User: I have a nanobody (VHH) designed against the N-terminal domain of a GspE-type type II secretion protein from a Candidatus Melainabacteria bacterium.

Target: MTEIDDNDTSDSVRLAELLTEAGYISQKDIDEAMQIGKETGMRVGRVLIVSGWLSENQLVAAVKAQTLVNNGKISRGAAVRALKIADEKELSFDSALQKMTATRLQALVKVDTRS

Starting design: QVQLVESGGGSVQPGGSLRLSCVVSGYTSSVAYVGWFRQVPGKGLEWVSGINLSSGTTYYADSVKGRFTISQDNAKNTVYLQMNSLKPEDTAMYYCAALGRTSGSSPRKLYWGKGTQVTVSS

Modelled complex:
């Protein structure tokens, strides 16, 4: 049984799910934003930005992550981890993903040099 | 508790200008954002422009960029939409709406004005 692979799927992931799983916004606030979207006709991402509930950098990162997950380029779990790093370190999503990759490669280099 | 009153609508020829006003009253410190929306009969609402009242950041739909300017006068609790180079396609009922601030787990409120008509025709 592969824990990480259970979250690694080609299934579509919704933007709201990535935002809440990454801790960018609470489920309560995302539900309210979706209701406002219904009433106004605005996409939920726009509601979050104009209200100031989400930064532009956070939205750009989440949209990029969603695209890559839905295109099968990265797992949902990897996307959530990269989103958390991007927010914590104030990095772009791409930089956060590269940091994850670089950390993994450094660990592999350490094993090789010790053998 | 938040109330919004639009004014400044009217009839104008193509290429003309109008300035809409949205006066915000009530719990105005609880308002995070004011936006302008427009509706043509038989069609859905279209977001036009908005402003975050804390940061002063302005937002525009692509269809109005370069022609419309949103601004605020905090002393008068008023948000303005300056509409230049008006086109017949801009004809609509224009509404302002206010979105309340997030305060942790507090519910947000969406408040609407009554609308003001803008008509652009020869």
């Amino acid at each position: 049984m592969t824990e990480i692979d259970d979250n690694d799927t080609s299934d579509s992931v919704r933007l709201a799910e990535l935002l809440t799983e990454a801790g960018y916004i609470s489920q309560k606030d995302i539900d309210e934003a979706m209701q406002i979207g219904k009433e106004t006709g605005m996409r939920v991402g726009r509601v979050l930005i104009v209200s100031g509930w989400l930064s532009e950098n956070q939205l750009v990162a989440a949209v990029k992550a969603q695209t890559l997950v839905n295109n099968g380029k990265i797992s949902r779990g990897a996307a959530v981890r990269a989103l958390k790093i991007a927010d914590e370190k104030e990095l772009s999503f791409d930089s956060a993903l590269q940091k994850m990759t670089a950390t993994r490669l450094q660990a592999l280099v350490k094993v090789d040099t010790r053998s | 508790q938040v109330q919004l009153v639009e004014s400044g609508g009217g009839s104008v020829q193509p290429g003309g200008s109008l300035r809409l006003s949205c006066v915000v009253s009530g719990y105005t410190s609880s308002v995070a954002y004011v936006g302008w929306f427009r509706q043509v009969p038989g069609k859905g609402l279209e977001w036009v422009s908005g402003i975050n009242l804390s940061s002063g950041t302005t937002y525009y739909a692509d269809s109005v960029k370069g022609r419309f300017t949103i601004s605020q006068d905090n002393a008068k609790n008023t948000v303005y939409l300056q509409m230049n180079s008006l086109k017949p396609e801009d004809t609509a009922m224009y509404y302002c709406a206010a979105l309340g601030r997030t305060s942790g787990s507090s519910p947000r409120k969406l408040y609407w004005g009554k609308g003001t008509q803008v008509t652009v025709s020869s």

How does it sit?

Advisor: It covers a mostly helical patch. Numbering each chain sequentially, the binder's Y33, N52 and Y59 gather around target V50, while framework F37, W47 and W112 collectively cover target T40, M42 and R46. In CDR3, L99 meets target I36 and S51, L110 meets E39 and T40, and T102 and R108 reach W53. All structures and binding changes here are computational predictions, not observations.

User: With that as the template, what does R to Y at binder position 108 do?

Advisor: It is predicted to impair binding. R108 lies against target E32 and W53, its backbone hydrogen-bonding to E32. The variant has no reliable pose, so a rigid, uncharged ring seems a poor substitute for a flexible cation beside an acid and an indole.

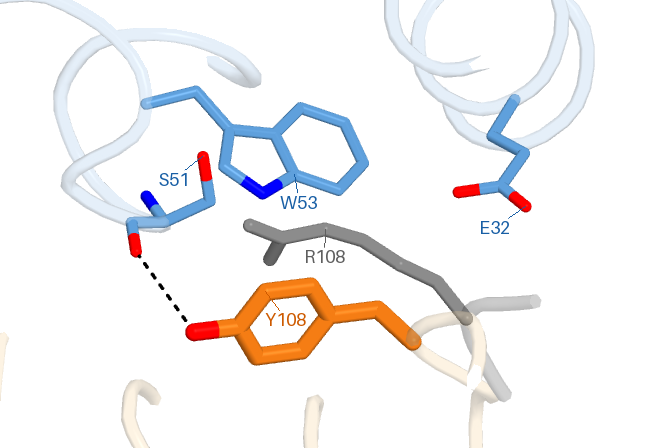
R to Y at position 108 by target E32, S51 and W53, with the old side chain gray, the new orange and target residues blue. Each close-up shows one of several predicted models, with close polar atoms joined by dashes; the text goes by what most predictions agree on, which may be fewer bonds.

User: What about Y to R at positions 33 and 59, with L to W at 110?

Advisor: That is computed to be strongly unfavorable. The tyrosines cover target V50, Y59 also touching I49, and L110 rests on E39 and T40. No dependable pose remains. Charges may suit that nonpolar patch badly, though the tryptophan could also be responsible.

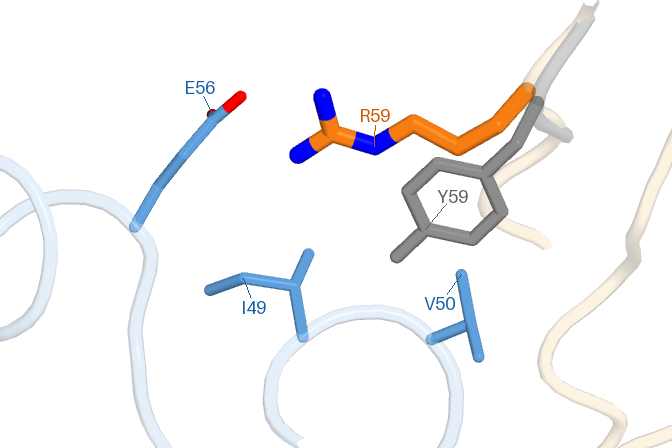
Y to R at position 59, overlaid on the template's pose, near target I49, V50 and E56.

User: And A to H at position 32, S to R at 106 and P to Y at 107?

Advisor: Binding is predicted to be impaired. Binder A32 only grazes target S51, while S106 and P107 brush target E32. All three grow, perhaps crowding the edge, but the placement is too uncertain to tell.

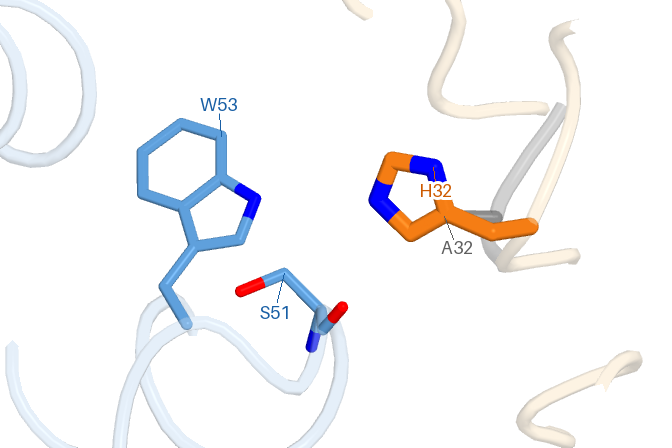
A to H at position 32, overlaid on the template's pose, near target S51 and W53.

User: Y to L at position 33, N to Y at 52 and T to V at 102?

Advisor: These are predicted to impair binding severely, leaving no trustworthy pose. They remove the ring on target V50, the amide bonded to V50's backbone and the threonine against W53. Any of those losses could matter.

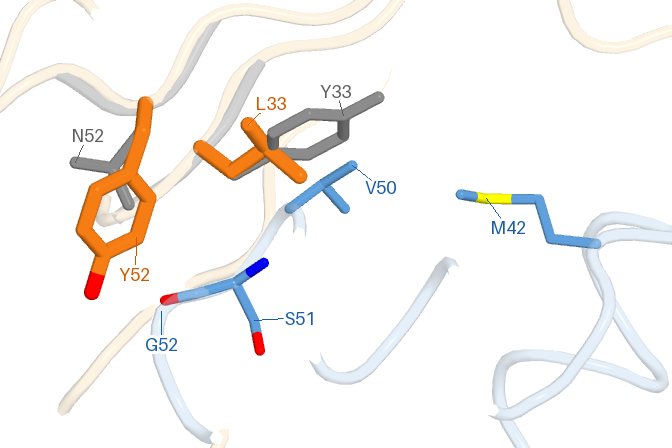
N to Y at position 52 and Y to L at 33, overlaid on the template's pose, by target M42, V50 and S51.

User: G to L at position 104?

Advisor: The replacement is computed to be unfavorable, and the variant cannot be placed reliably. G104 has no stable target contact to lose, so possibly CDR3 needs glycine's backbone freedom here.

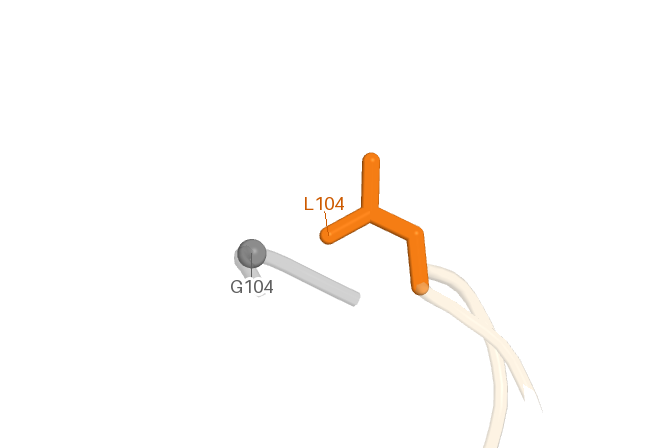
G to L at position 104, overlaid on the template's pose, with no target residue nearby.

User: Y to I at position 59, L to I at 99 and R to W at 108?

Advisor: The combination is computed to be very unfavorable, with no clear pose. It alters the packing on target I49 and V50, on I36 and S51, and on E32 and W53. Another aromatic at 108 is a suspect, but is not isolated.

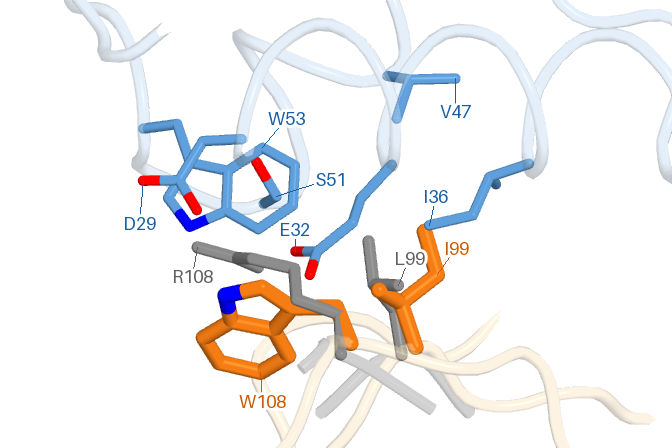
R to W at position 108 and L to I at 99, among target E32, I36, S51 and W53.

User: A to L at position 32, L to I at 99 and P to S at 107?

Advisor: This variant is predicted to improve binding and becomes the template. Binder L32 packs against target S51, which alanine hardly reaches, and I99 keeps leucine's contacts with I36 and S51. Unlike proline, S107 hydrogen-bonds to target K28 and E32. Fuller packing and polar pairing plausibly outweigh losing binder N52's bond to V50 and T102's contact with W53, though no single replacement can take credit.

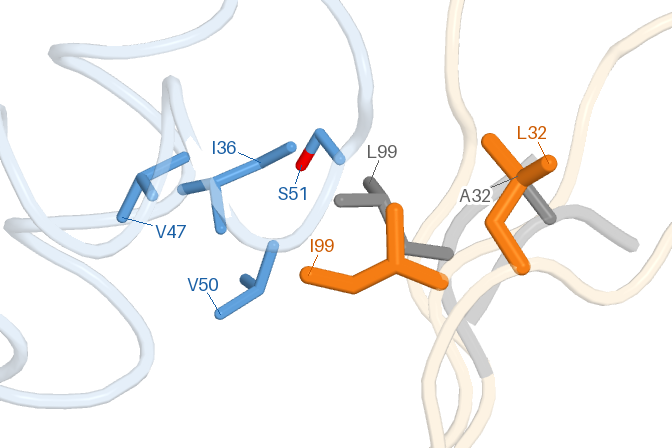
L to I at position 99 and A to L at 32, by target I36, V50 and S51.

User: From there, L to W at position 32?

Advisor: It is predicted to impair binding greatly. Leucine fits against target S51, whereas tryptophan yields no credible pose, suggesting too little room for its rings.

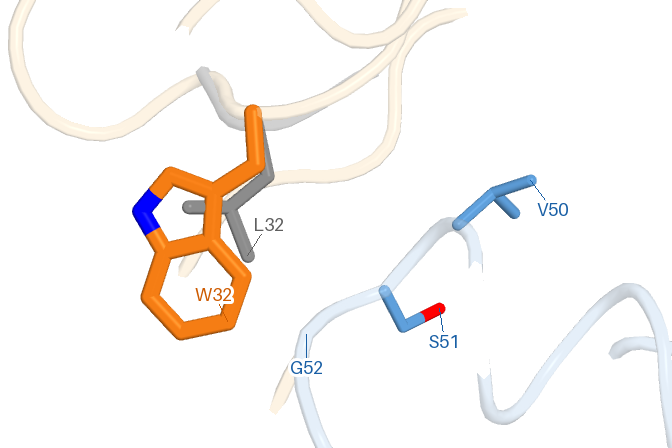
L to W at position 32, overlaid on the template's pose, by target V50, S51 and G52.

User: Y to L at position 59, S to I at 106 and R to K at 108?

Advisor: Together they are computed to be highly unfavorable, and the pose is unresolved. Y59 covers target V50, S106 skims D29 and W53, and R108 now also hydrogen-bonds to the S51 backbone. Lysine keeps the charge but lacks arginine's flat, multi-donor tip, which may be part of the cost.

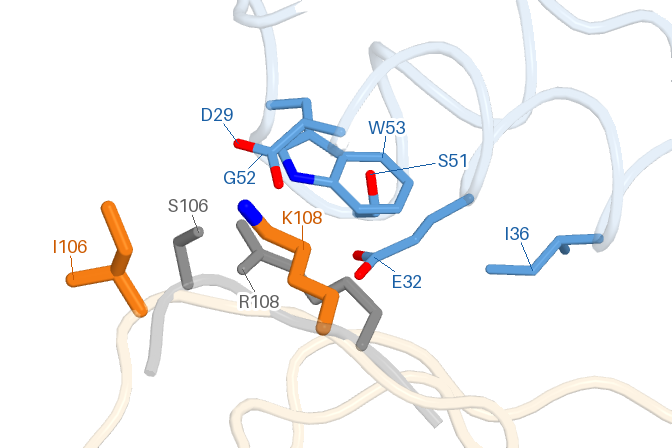
R to K at position 108 and S to I at 106, among target D29, E32, S51 and W53.

User: N to Q at position 52?

Advisor: This is computed to be favorable, so it enters the template. N52 by now scarcely touches target V50, while Q52 hydrogen-bonds to the backbone of I49. The extra methylene probably brings the amide within reach.

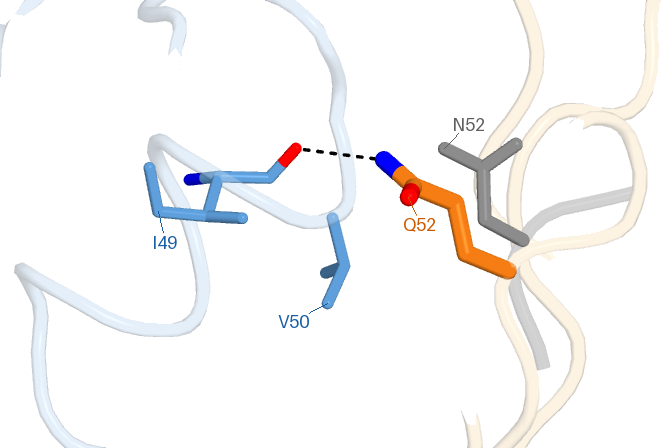
N to Q at position 52, beside target I49 and V50.

User: S to P at position 103?

Advisor: Predicted binding is essentially unchanged, and the template keeps serine. Neither residue holds a target contact, and CDR3 apparently tolerates proline here.

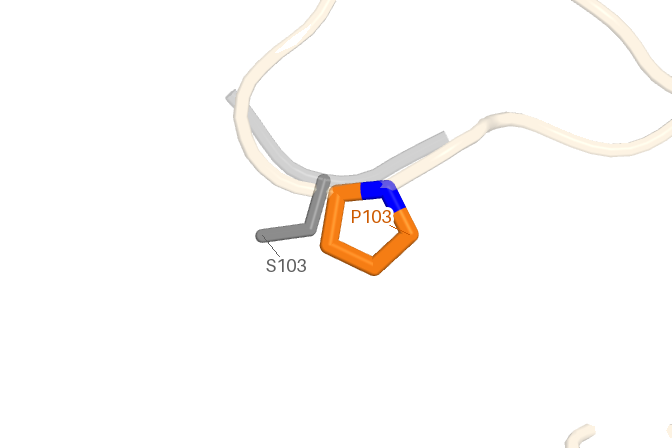
S to P at position 103, with no target residue nearby.

User: I to H at position 99?

Advisor: That is predicted to impair binding sharply. I99 packs on target S51, and the histidine variant has no convincing pose. A polar ring may fit badly where leucine and isoleucine both sit.

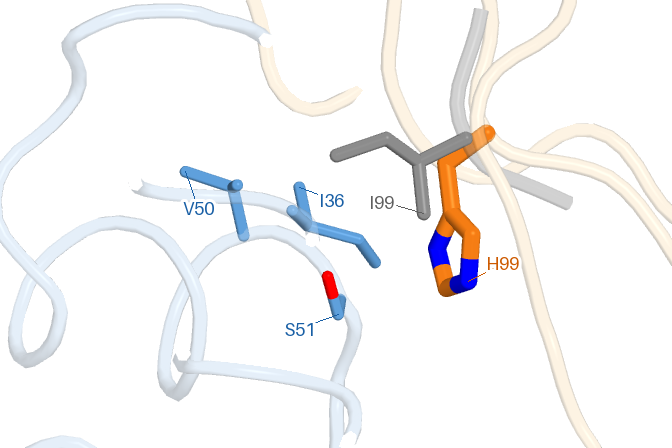
I to H at position 99, overlaid on the template's pose, by target I36, V50 and S51.

User: S to R at position 54?

Advisor: It is computed to be about neutral and is not retained. Neither side chain at this CDR2 position engages the target consistently, although binder Q52 gains packing on target V50.

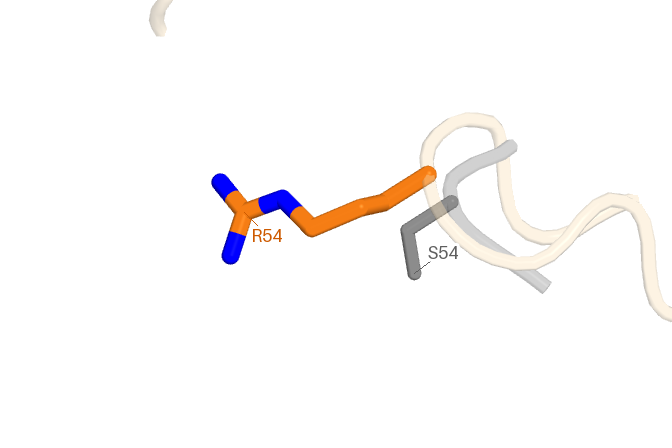
S to R at position 54, with no target residue nearby.

User: S to P at position 55, G to T at 100 and S to T at 105?

Advisor: These are predicted to improve binding, and all join the template. None makes a lasting target contact before or after. Binder Q52 gains packing on target V50, but it does so in the previous variant without benefit, so contacts do not explain the gain. Stiffer loops are one possibility.

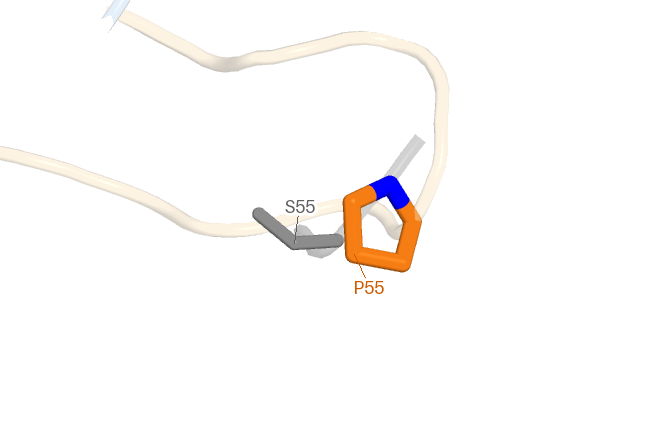
S to P at position 55, with no target residue nearby.

User: L to G at position 32, S to N at 106 and R to K at 108?

Advisor: The set is computed to be strongly unfavorable, and the pose shifts. Glycine gives up the packing on target S51 and merely brushes V50. N106 bonds to target K28 in place of serine's bonds to D29 and W53. K108 holds none of arginine's contacts, and S107 loses target E32. New contacts, from I99 to target I36 and from T100 and S103 to W53, apparently cannot compensate.

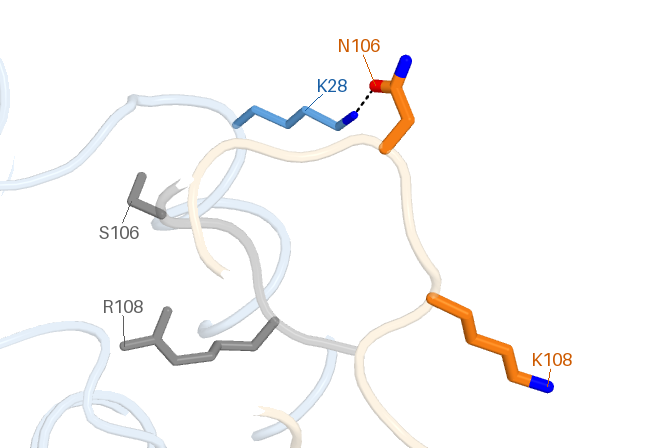
R to K at position 108 and S to N at 106 near target K28, with the template overlaid on the new pose.

User: I to V at position 99, S to T at 107 and L to Y at 110?

Advisor: They are predicted to impair binding heavily, with no secure pose. Valine shortens the side chain on target S51, threonine adds a methyl beside the bond to E32, and tyrosine adds bulk at E39 and T40. Their effects cannot be separated.

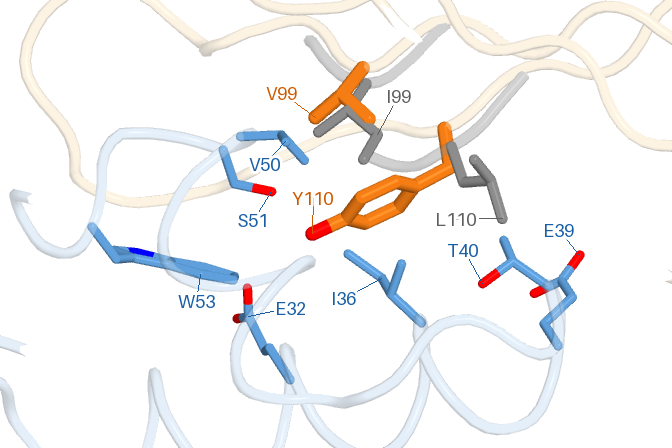
L to Y at position 110 and I to V at 99, overlaid on the template's pose, by target I36, E39, T40 and S51.

User: Which design is best overall, and what does this target want?

Advisor: The best is the current template, carrying L32, Q52, P55, I99, T100, T105 and S107. It is predicted to bind far better than the start, with moderate confidence in its interface.

Final design: QVQLVESGGGSVQPGGSLRLSCVVSGYTSSVLYVGWFRQVPGKGLEWVSGIQLSPGTTYYADSVKGRFTISQDNAKNTVYLQMNSLKPEDTAMYYCAAITRTSGTSSRKLYWGKGTQVTVSS

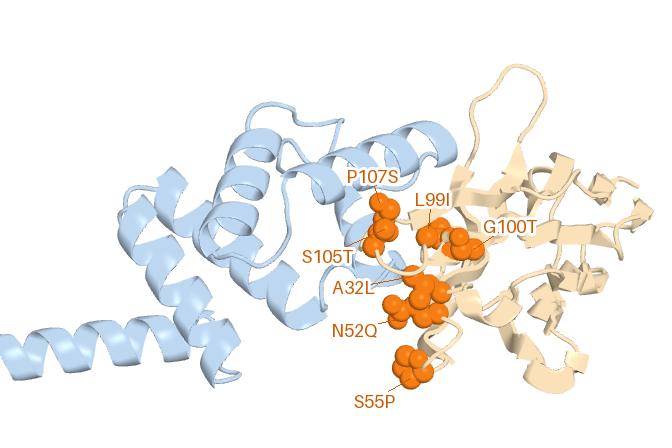
The final complex, with the target pale blue, the binder pale orange and side chains differing from the start as orange spheres.

The predictions favor medium aliphatic side chains at binder positions 32 and 99 against target S51, and glutamine at 52 to reach the I49 backbone. They favor keeping R108 among target E32, S51 and W53, with small polar S106 and S107 bonding to D29 and E32. Binder Y33 and Y59 on target V50, and L110 on E39 and T40, also look worth keeping, though they are only replaced in combinations. Framework F37, L45, W47 and W112 supply largely nonpolar cover around target T40 and M42, but are untested.

The clearest things to avoid are tryptophan at binder position 32, histidine at 99, leucine at 104 and tyrosine at 108. Even lysine at 108 appears only in variants predicted to bind far worse.